Substitutions in a minibinder against a Legionella soluble P-type ATPase

Target, a soluble P-type ATPase from Legionella: MGHSMIKVNIPGFTDLTIHDVILDYNGTLAVDGLLITGVASELIELSKKVTIHVVTGDSLGTAKSELQGIPCNVLIVPPMEQGLAKQNYLQKLNAKETVSIGNGRNDQQVMKDSAVGILILGKEGTAVEALNAADIVVSNIFDAINLLQHPNRLLSTLRS

Starting minibinder, 78 residues: SRLEELQTKLRGFLEYLVRYYKGRKSDEQIEETTREINEALATGNADKIEAEIKKQYSDLMDFMYDEFQREIRGEPPQ

Backbone model:
């Protein structure tokens, strides 16, 4: 079953066709290991347009159960070298058609390499290195998802 | 030291891989991975151990990607 993908033409940046989204879990989708209220329904709606991949070390052991029922690929990776995991996985996807969303130090390289890197200034804190790598900064996950669901917001934010 | 850090990382990675691959790969395939990692550890060479970590991470991500693609297509596990 194909996804309808997200398309937008952004002068001065790039023409985007978005097939995939890579998401962190803790500090991005969750606070204290629990999915943020309202995120599940937003992910379900987003999954109708893109393939969602959640890559996490899942140190609190809750990501898989909290994401149960949401159409997404949950990749529980070893806790060490998680940045390497995300980079390698991005290379299996089409990086030019992938958006990365996160807030941690292990997100900086995947944000640099993705078509668009979106940084969340979340409640659990945000790594300064990720600020330098991101293309867009938002204050919460809902604003990040809404950028994708309303591509004219991407256009207005990234155009030169 | 860098060598000791890399040794600790690769040993921890082996423990993860054996647990993760159980039921997803054959016992023979898991034993081959174990042999490859133990051979790298036996070198006592930081560069070779680091290279093995990167290779095994790449293989793991390939495996996870392929499993996901097969799942969407309704195909059996690898």
């Amino acid at each position: 079953m194909g996804h309808s993908m997200i398309k937008v033409n952004i002068p001065g940046f790039t023409d985007l066709t978005i097939h995939d989204v890579i998401l962190d879990y803790n500090g991005t989708l969750a606070v204290d290991g629990l999915l943020i209220t309202g995120v599940a329904s937003e992910l379900i709606e987003l999954s109708k347009k893109v393939t969602i991949h959640v890559v996490t070390g899942d140190s609190l052991g809750t990501a898989k159960s909290e994401l149960q029922g949401i159409p997404c690929n949950v990749l529980i990776v070893p806790p060490m070298e998680q940045g390497l995991a995300k980079q390698n996985y991005l290379q299996k996807l089409n990086a030019k058609e992938t958006v990365s969303i996160g807030n941690g130090r292990n997100d900086q390289q995947v944000m640099k390499d993705s078509a668009v890197g979106i940084l969340i200034l979340g409640k659990e804190g945000t790594a300064v290195e990720a600020l330098n790598a991101a293309d867009i900064v938002v204050s919460n996950i809902f604003d990040a998802i809404n950028l994708l669901q309303h591509p004219n917001r991407l256009l207005s934010t990234l155009r030169s | 030291s860098r060598l000791e850090e890399l040794q600790t990382k690769l040993r921890g990675f082996l423990e993860y891989l054996v647990r993760y691959y159980k039921g997803r790969k054959s016992d023979e395939q898991i034993e081959e991975t174990t042999r490859e990692i133990n051979e790298a550890l036996a070198t006592g060479n930081a560069d070779k151990i680091e290279a093995e970590i990167k290779k095994q991470y790449s293989d793991l991500m390939d495996f996870m990607y392929d499993e996901f693609q097969r799942e969407i297509r309704g195909e059996p596990p690898q």

The site on the target takes in strand residues Thr51, His53, Asn73 and Leu75 to Val77, a loop from Pro78 to Glu81, and a helix bearing Leu84, Ala85, Asn88, Tyr89 and Lys92. The binder meets it with helices 1 and 3. All structures and binding effects here are computed predictions, not measurements. Each trial is built on and compared with the reference, the best design so far.

Trial 1 is Phe68Trp in helix 3, where the phenylalanine rests against the target's Thr51, His53 and Asn73. Predicted verdict: a large gain. Tryptophan keeps the same partners, so its broader ring may simply cover these strands more fully. Trp68 is carried forward.

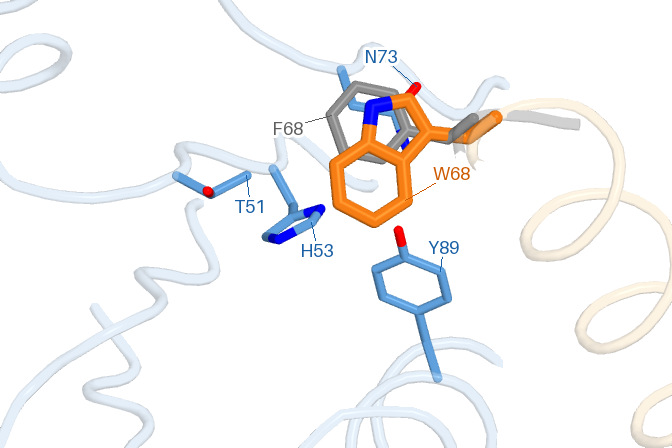
Phe68Trp, with the old side chain gray, the new one orange, and target residues Thr51, His53, Asn73 and Tyr89 blue. Here and below, any dashes link polar atoms that lie close in one sampled model; the description keeps to bonds found in a majority of the models.

Trial 2 is Ser58Lys, at a helix 3 serine that only grazes the target's Asn88. The computed result is tighter binding. Lysine lies against Asn88, probably because its longer chain spans a gap that serine cannot. Lys58 joins the reference.

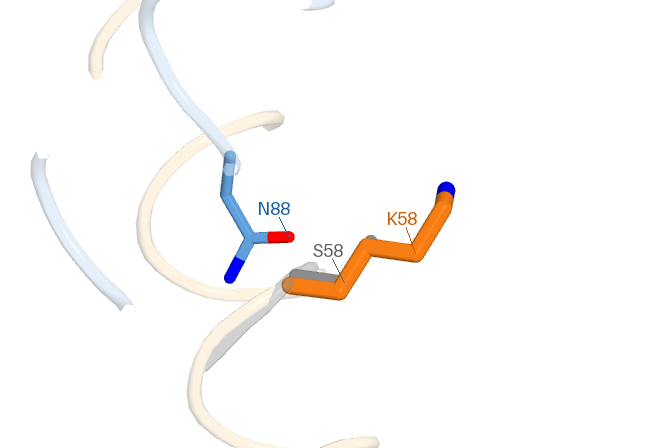
Ser58Lys beside target Asn88.

Trial 3 is Tyr57Lys in helix 3. The tyrosine hydrogen-bonds to the target backbone at Pro78 and Met80 and sits among Pro78, Glu81, Leu84 and Ala85. By the model's reckoning, the variant is a far weaker binder than the reference. No reliable pose emerges. Lysine presumably cannot replace the ring's packing and brings a charge into a partly nonpolar patch.

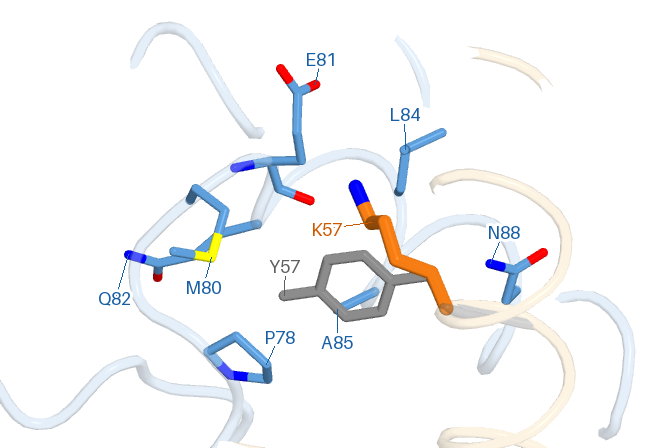
Tyr57Lys laid onto the earlier pose, near target Pro78, Glu81, Leu84 and Ala85.

Trial 4 is Met61Ala, at a helix 3 methionine nestled against the target's Val77, Ala85, Asn88 and Tyr89. The predicted effect on binding is detrimental. Alanine reaches only Asn88, likely leaving a hollow between the target's strand and helix. Binder Lys9 and Lys54 also lose contacts, and binder Tyr57 loses its hydrogen bond to target Pro78.

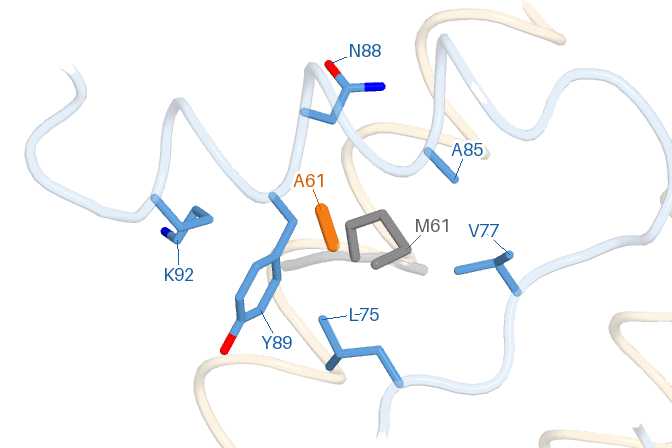
Met61Ala facing target Val77, Ala85, Asn88 and Tyr89.

Trial 5 combines Tyr16Trp in helix 1 with Lys54Arg in helix 3. The tyrosine hydrogen-bonds to the backbone of target Ile76 and leans on Val77 and Pro78, while the lysine touches target Leu84. The variant is expected to bind more avidly than the reference. Tryptophan gives up the hydrogen bond but covers Ile76, Val77 and Pro78. Arginine stays on Leu84, and binder Lys9 leaves target Met80. Wider nonpolar contact may explain the gain, though neither substitution is tested alone. Both are kept.

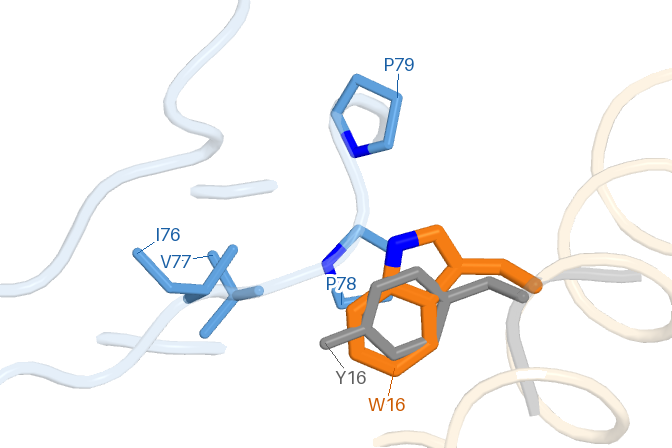
Tyr16Trp along target Ile76 to Pro79.

Trial 6 pairs Met61Trp with Tyr65Glu, both in helix 3. The methionine contacts the target's Val77, Ala85, Asn88 and Tyr89, and the tyrosine its Tyr89 and Lys92. Modelled verdict: a large loss. The binder cannot be placed with confidence. Crowding by tryptophan, the exchange of a ring for a carboxylate, or both could be responsible.

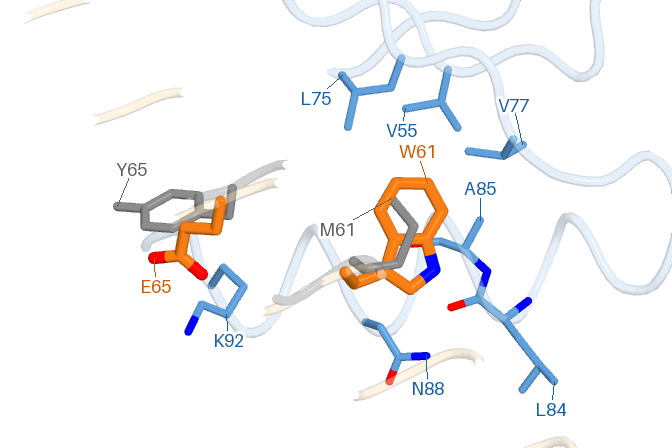
Met61Trp and Tyr65Glu laid onto the earlier pose, near target Val77, Ala85, Asn88 and Lys92.

Trial 7 is Phe13Leu in helix 1, where the ring touches the target loop at Pro78 and Met80. Binding is computed to be tighter. Leucine keeps both partners. Binder Lys9 regains target Met80, binder Tyr57 moves a backbone hydrogen bond from target Met80 to Glu81, and binder Met64 loses target Val77. The smaller side chain perhaps lets the loop settle more comfortably. Leu13 is carried forward.

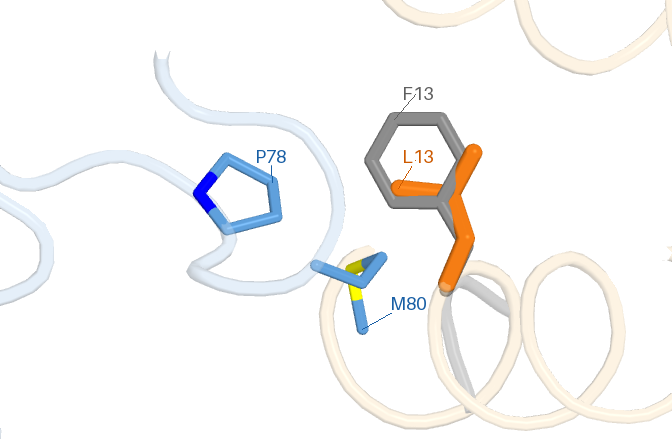
Phe13Leu beside target Pro78 and Met80.

Trial 8 combines Leu13Gly, at that same contact with target Pro78 and Met80, and Ile72Leu, at a helix 3 position with no stable target contact. The model rates this a far weaker binder than the reference. Neither new residue holds on to the target, and binder Tyr57 loses its hydrogen bonds and its contact with target Ala85. Glycine is the likelier cause, since it removes packing and tends to loosen helices, but the two effects are not separated.

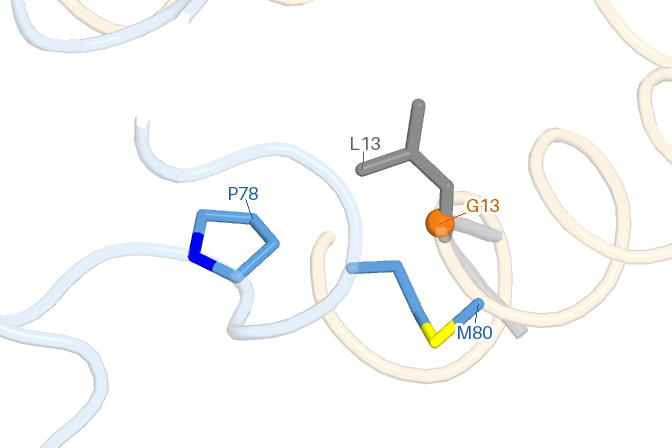
Leu13Gly beside target Pro78 and Met80.

Trial 9 is Met61Arg, replacing the methionine amid target Val77, Ala85, Asn88 and Tyr89. The predicted effect is strongly detrimental. There is no dependable pose to inspect, but a long, charged side chain is probably hard to bury in this largely nonpolar pocket.

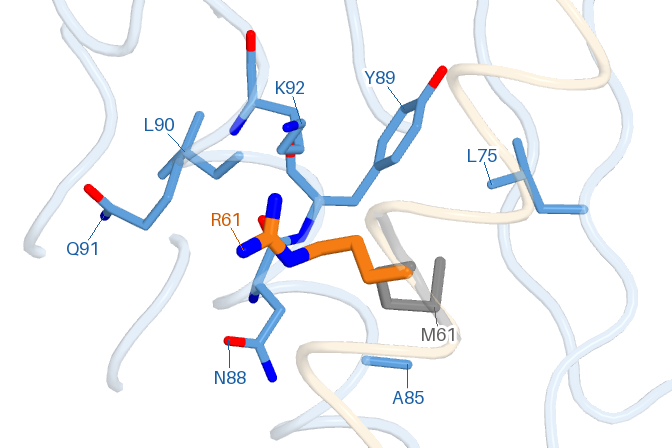
Met61Arg laid onto the earlier pose, near target Ala85, Asn88, Tyr89 and Lys92.

Trial 10 is Trp16Leu, at the helix 1 ring that covers target Ile76, Val77 and Pro78. The variant is expected to bind far less avidly than the reference. Its placement is uncertain. Leucine is nonpolar too, so the missing property may be the ring's breadth.

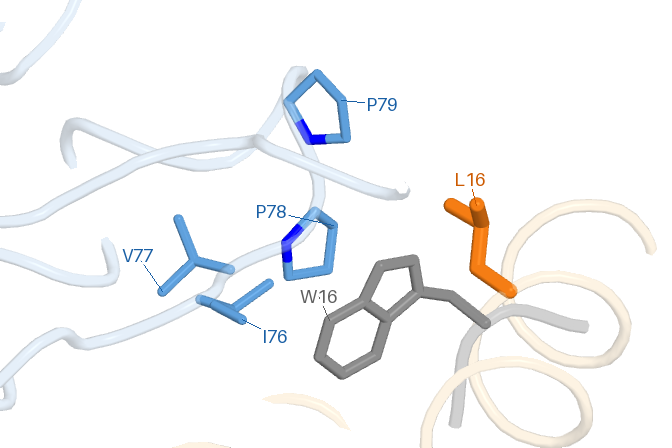
Trp16Leu along target Ile76 to Pro79.

Trial 11 is Trp16Ile, replacing the same ring over target Ile76 to Pro78. Predicted verdict: a large loss. Again no trustworthy pose results. Tyrosine and tryptophan both support a defined interface where leucine and isoleucine do not, which suggests that this stretch suits a flat aromatic face.

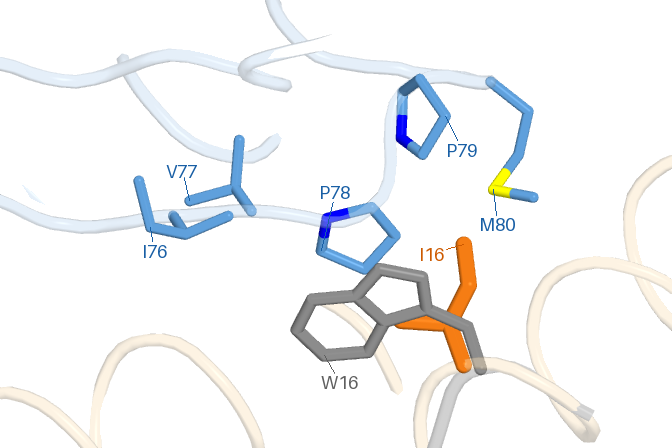
Trp16Ile laid onto the earlier pose, along target Ile76 to Met80.

Trial 12 is Leu60Tyr, at a helix 3 leucine resting on target Pro78. The computation gives weaker binding. Tyrosine touches target Ile76, Val77 and Pro78 and hydrogen-bonds to the Ile76 backbone. Binder Trp16 picks up target Pro79, while binder Arg54 loses target Leu84. The contacts, mostly gains, do not explain the result.

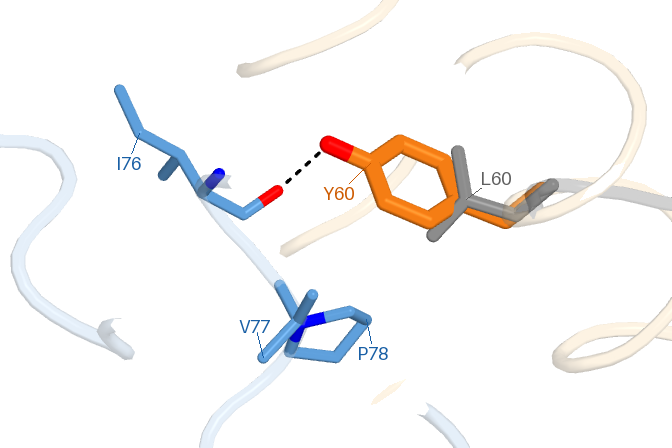
Leu60Tyr beside target Ile76, Val77 and Pro78.

Trial 13 is Ile53Met in helix 3, where isoleucine just brushes target Glu81 and Leu84. By the model's reckoning, the variant is about as good a binder as the reference. Methionine settles against Glu81, a peripheral contact that seems to add little. The reference keeps Ile53.

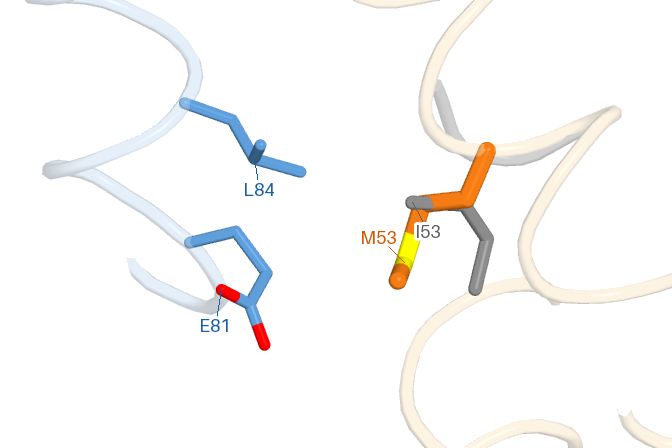
Ile53Met near target Glu81 and Leu84.

Trial 14 is Tyr57Ala. The tyrosine now hydrogen-bonds to the target backbone at Pro78 and Glu81, and lies against both as well as Leu84 and Ala85. The modelled effect on binding is unfavorable. Alanine retains only Leu84. Binder Ile53 gains target Glu81, and binder Leu13 loses target Met80. The drop is milder than with lysine, though against a different reference, hinting that a misplaced charge costs more here than a gap.

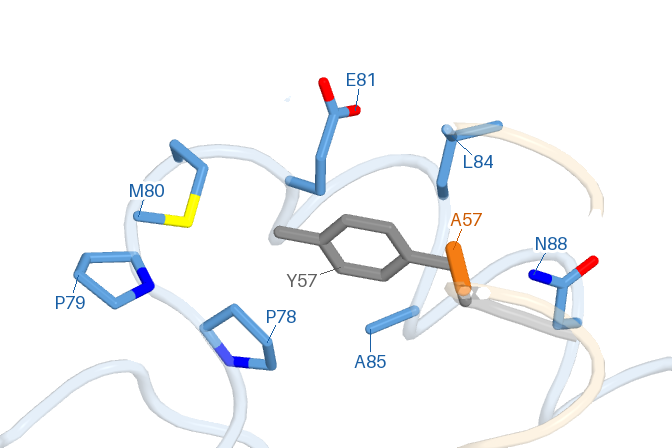
Tyr57Ala facing target Pro78, Glu81, Leu84 and Ala85.

Trial 15 is Tyr65Asn, at the helix 3 ring lying against target Tyr89 and Lys92. The variant is predicted to bind much less avidly than the reference. Asparagine keeps only Lys92, and the binder shifts. Its Trp16 gains target Ser59 and Pro79 and its Tyr20 reaches target Ile76, but its Lys9 loses the salt bridge to target Glu81 and its Leu13 leaves target Pro78. The tyrosine apparently helps hold the whole binder in register.

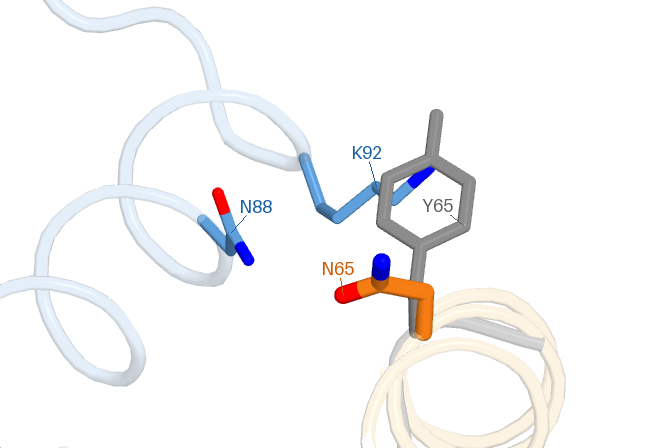
Tyr65Asn near target Asn88 and Lys92, with the old binder laid onto the new pose.

Trial 16 is Tyr65Leu, at the same contact with target Tyr89 and Lys92. Computed verdict: a large loss. Leucine touches both partners, but binder Lys58 now sits close to the like charge of target Lys92. Repulsion may contribute, and leucine probably cannot reproduce the way an aromatic ring packs against tyrosine and lysine.

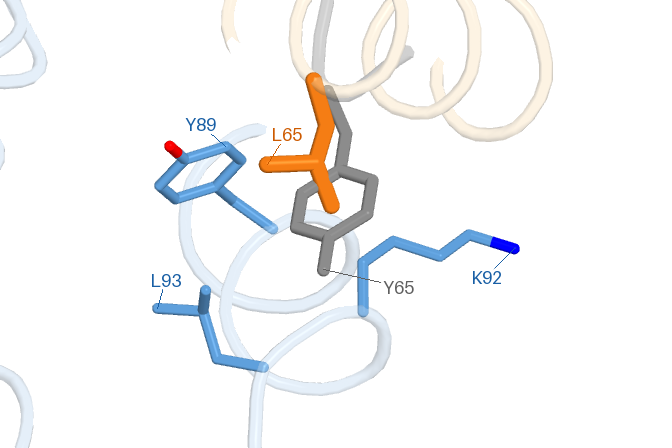
Tyr65Leu beside target Tyr89, Lys92 and Leu93.

The best design of the series carries Phe13Leu, Tyr16Trp, Lys54Arg, Ser58Lys and Phe68Trp. It is predicted to bind far better than the start, with a confidently modelled interface.

Final sequence: SRLEELQTKLRGLLEWLVRYYKGRKSDEQIEETTREINEALATGNADKIEAEIRKQYKDLMDFMYDEWQREIRGEPPQ

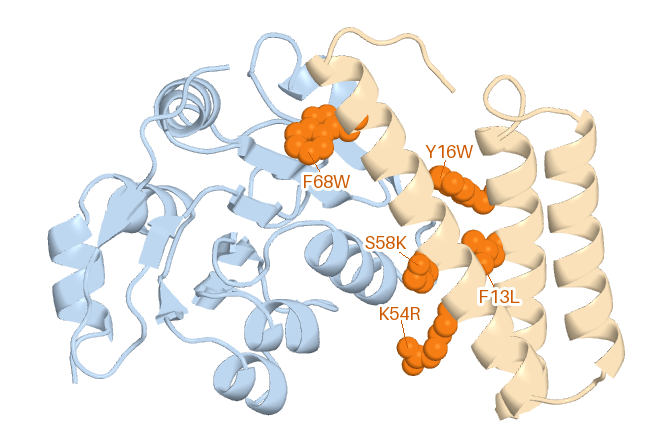
The final complex, with the target pale blue, the binder pale orange, and side chains that differ from the start as orange spheres.

The predictions favor a binder that lays aromatic rings across this site: Trp16 over target Ile76 to Pro78, Tyr57 hydrogen-bonded to the target loop, Tyr65 against target Tyr89 and Lys92, and Trp68 over target Thr51, His53 and Asn73. Between them, they favor medium-sized nonpolar side chains, with leucine at binder positions 13 and 60 and methionine at 61. At the rim, the binder's long Lys58 is preferred to serine, while its Lys9 and Asp62 form salt bridges to target Glu81 and Lys92 that no trial tests directly. The predictions argue against charge at binder positions 57 and 61, trimming either to alanine, a tyrosine at 60, nonaromatic residues at 16 and 65, and probably glycine at 13.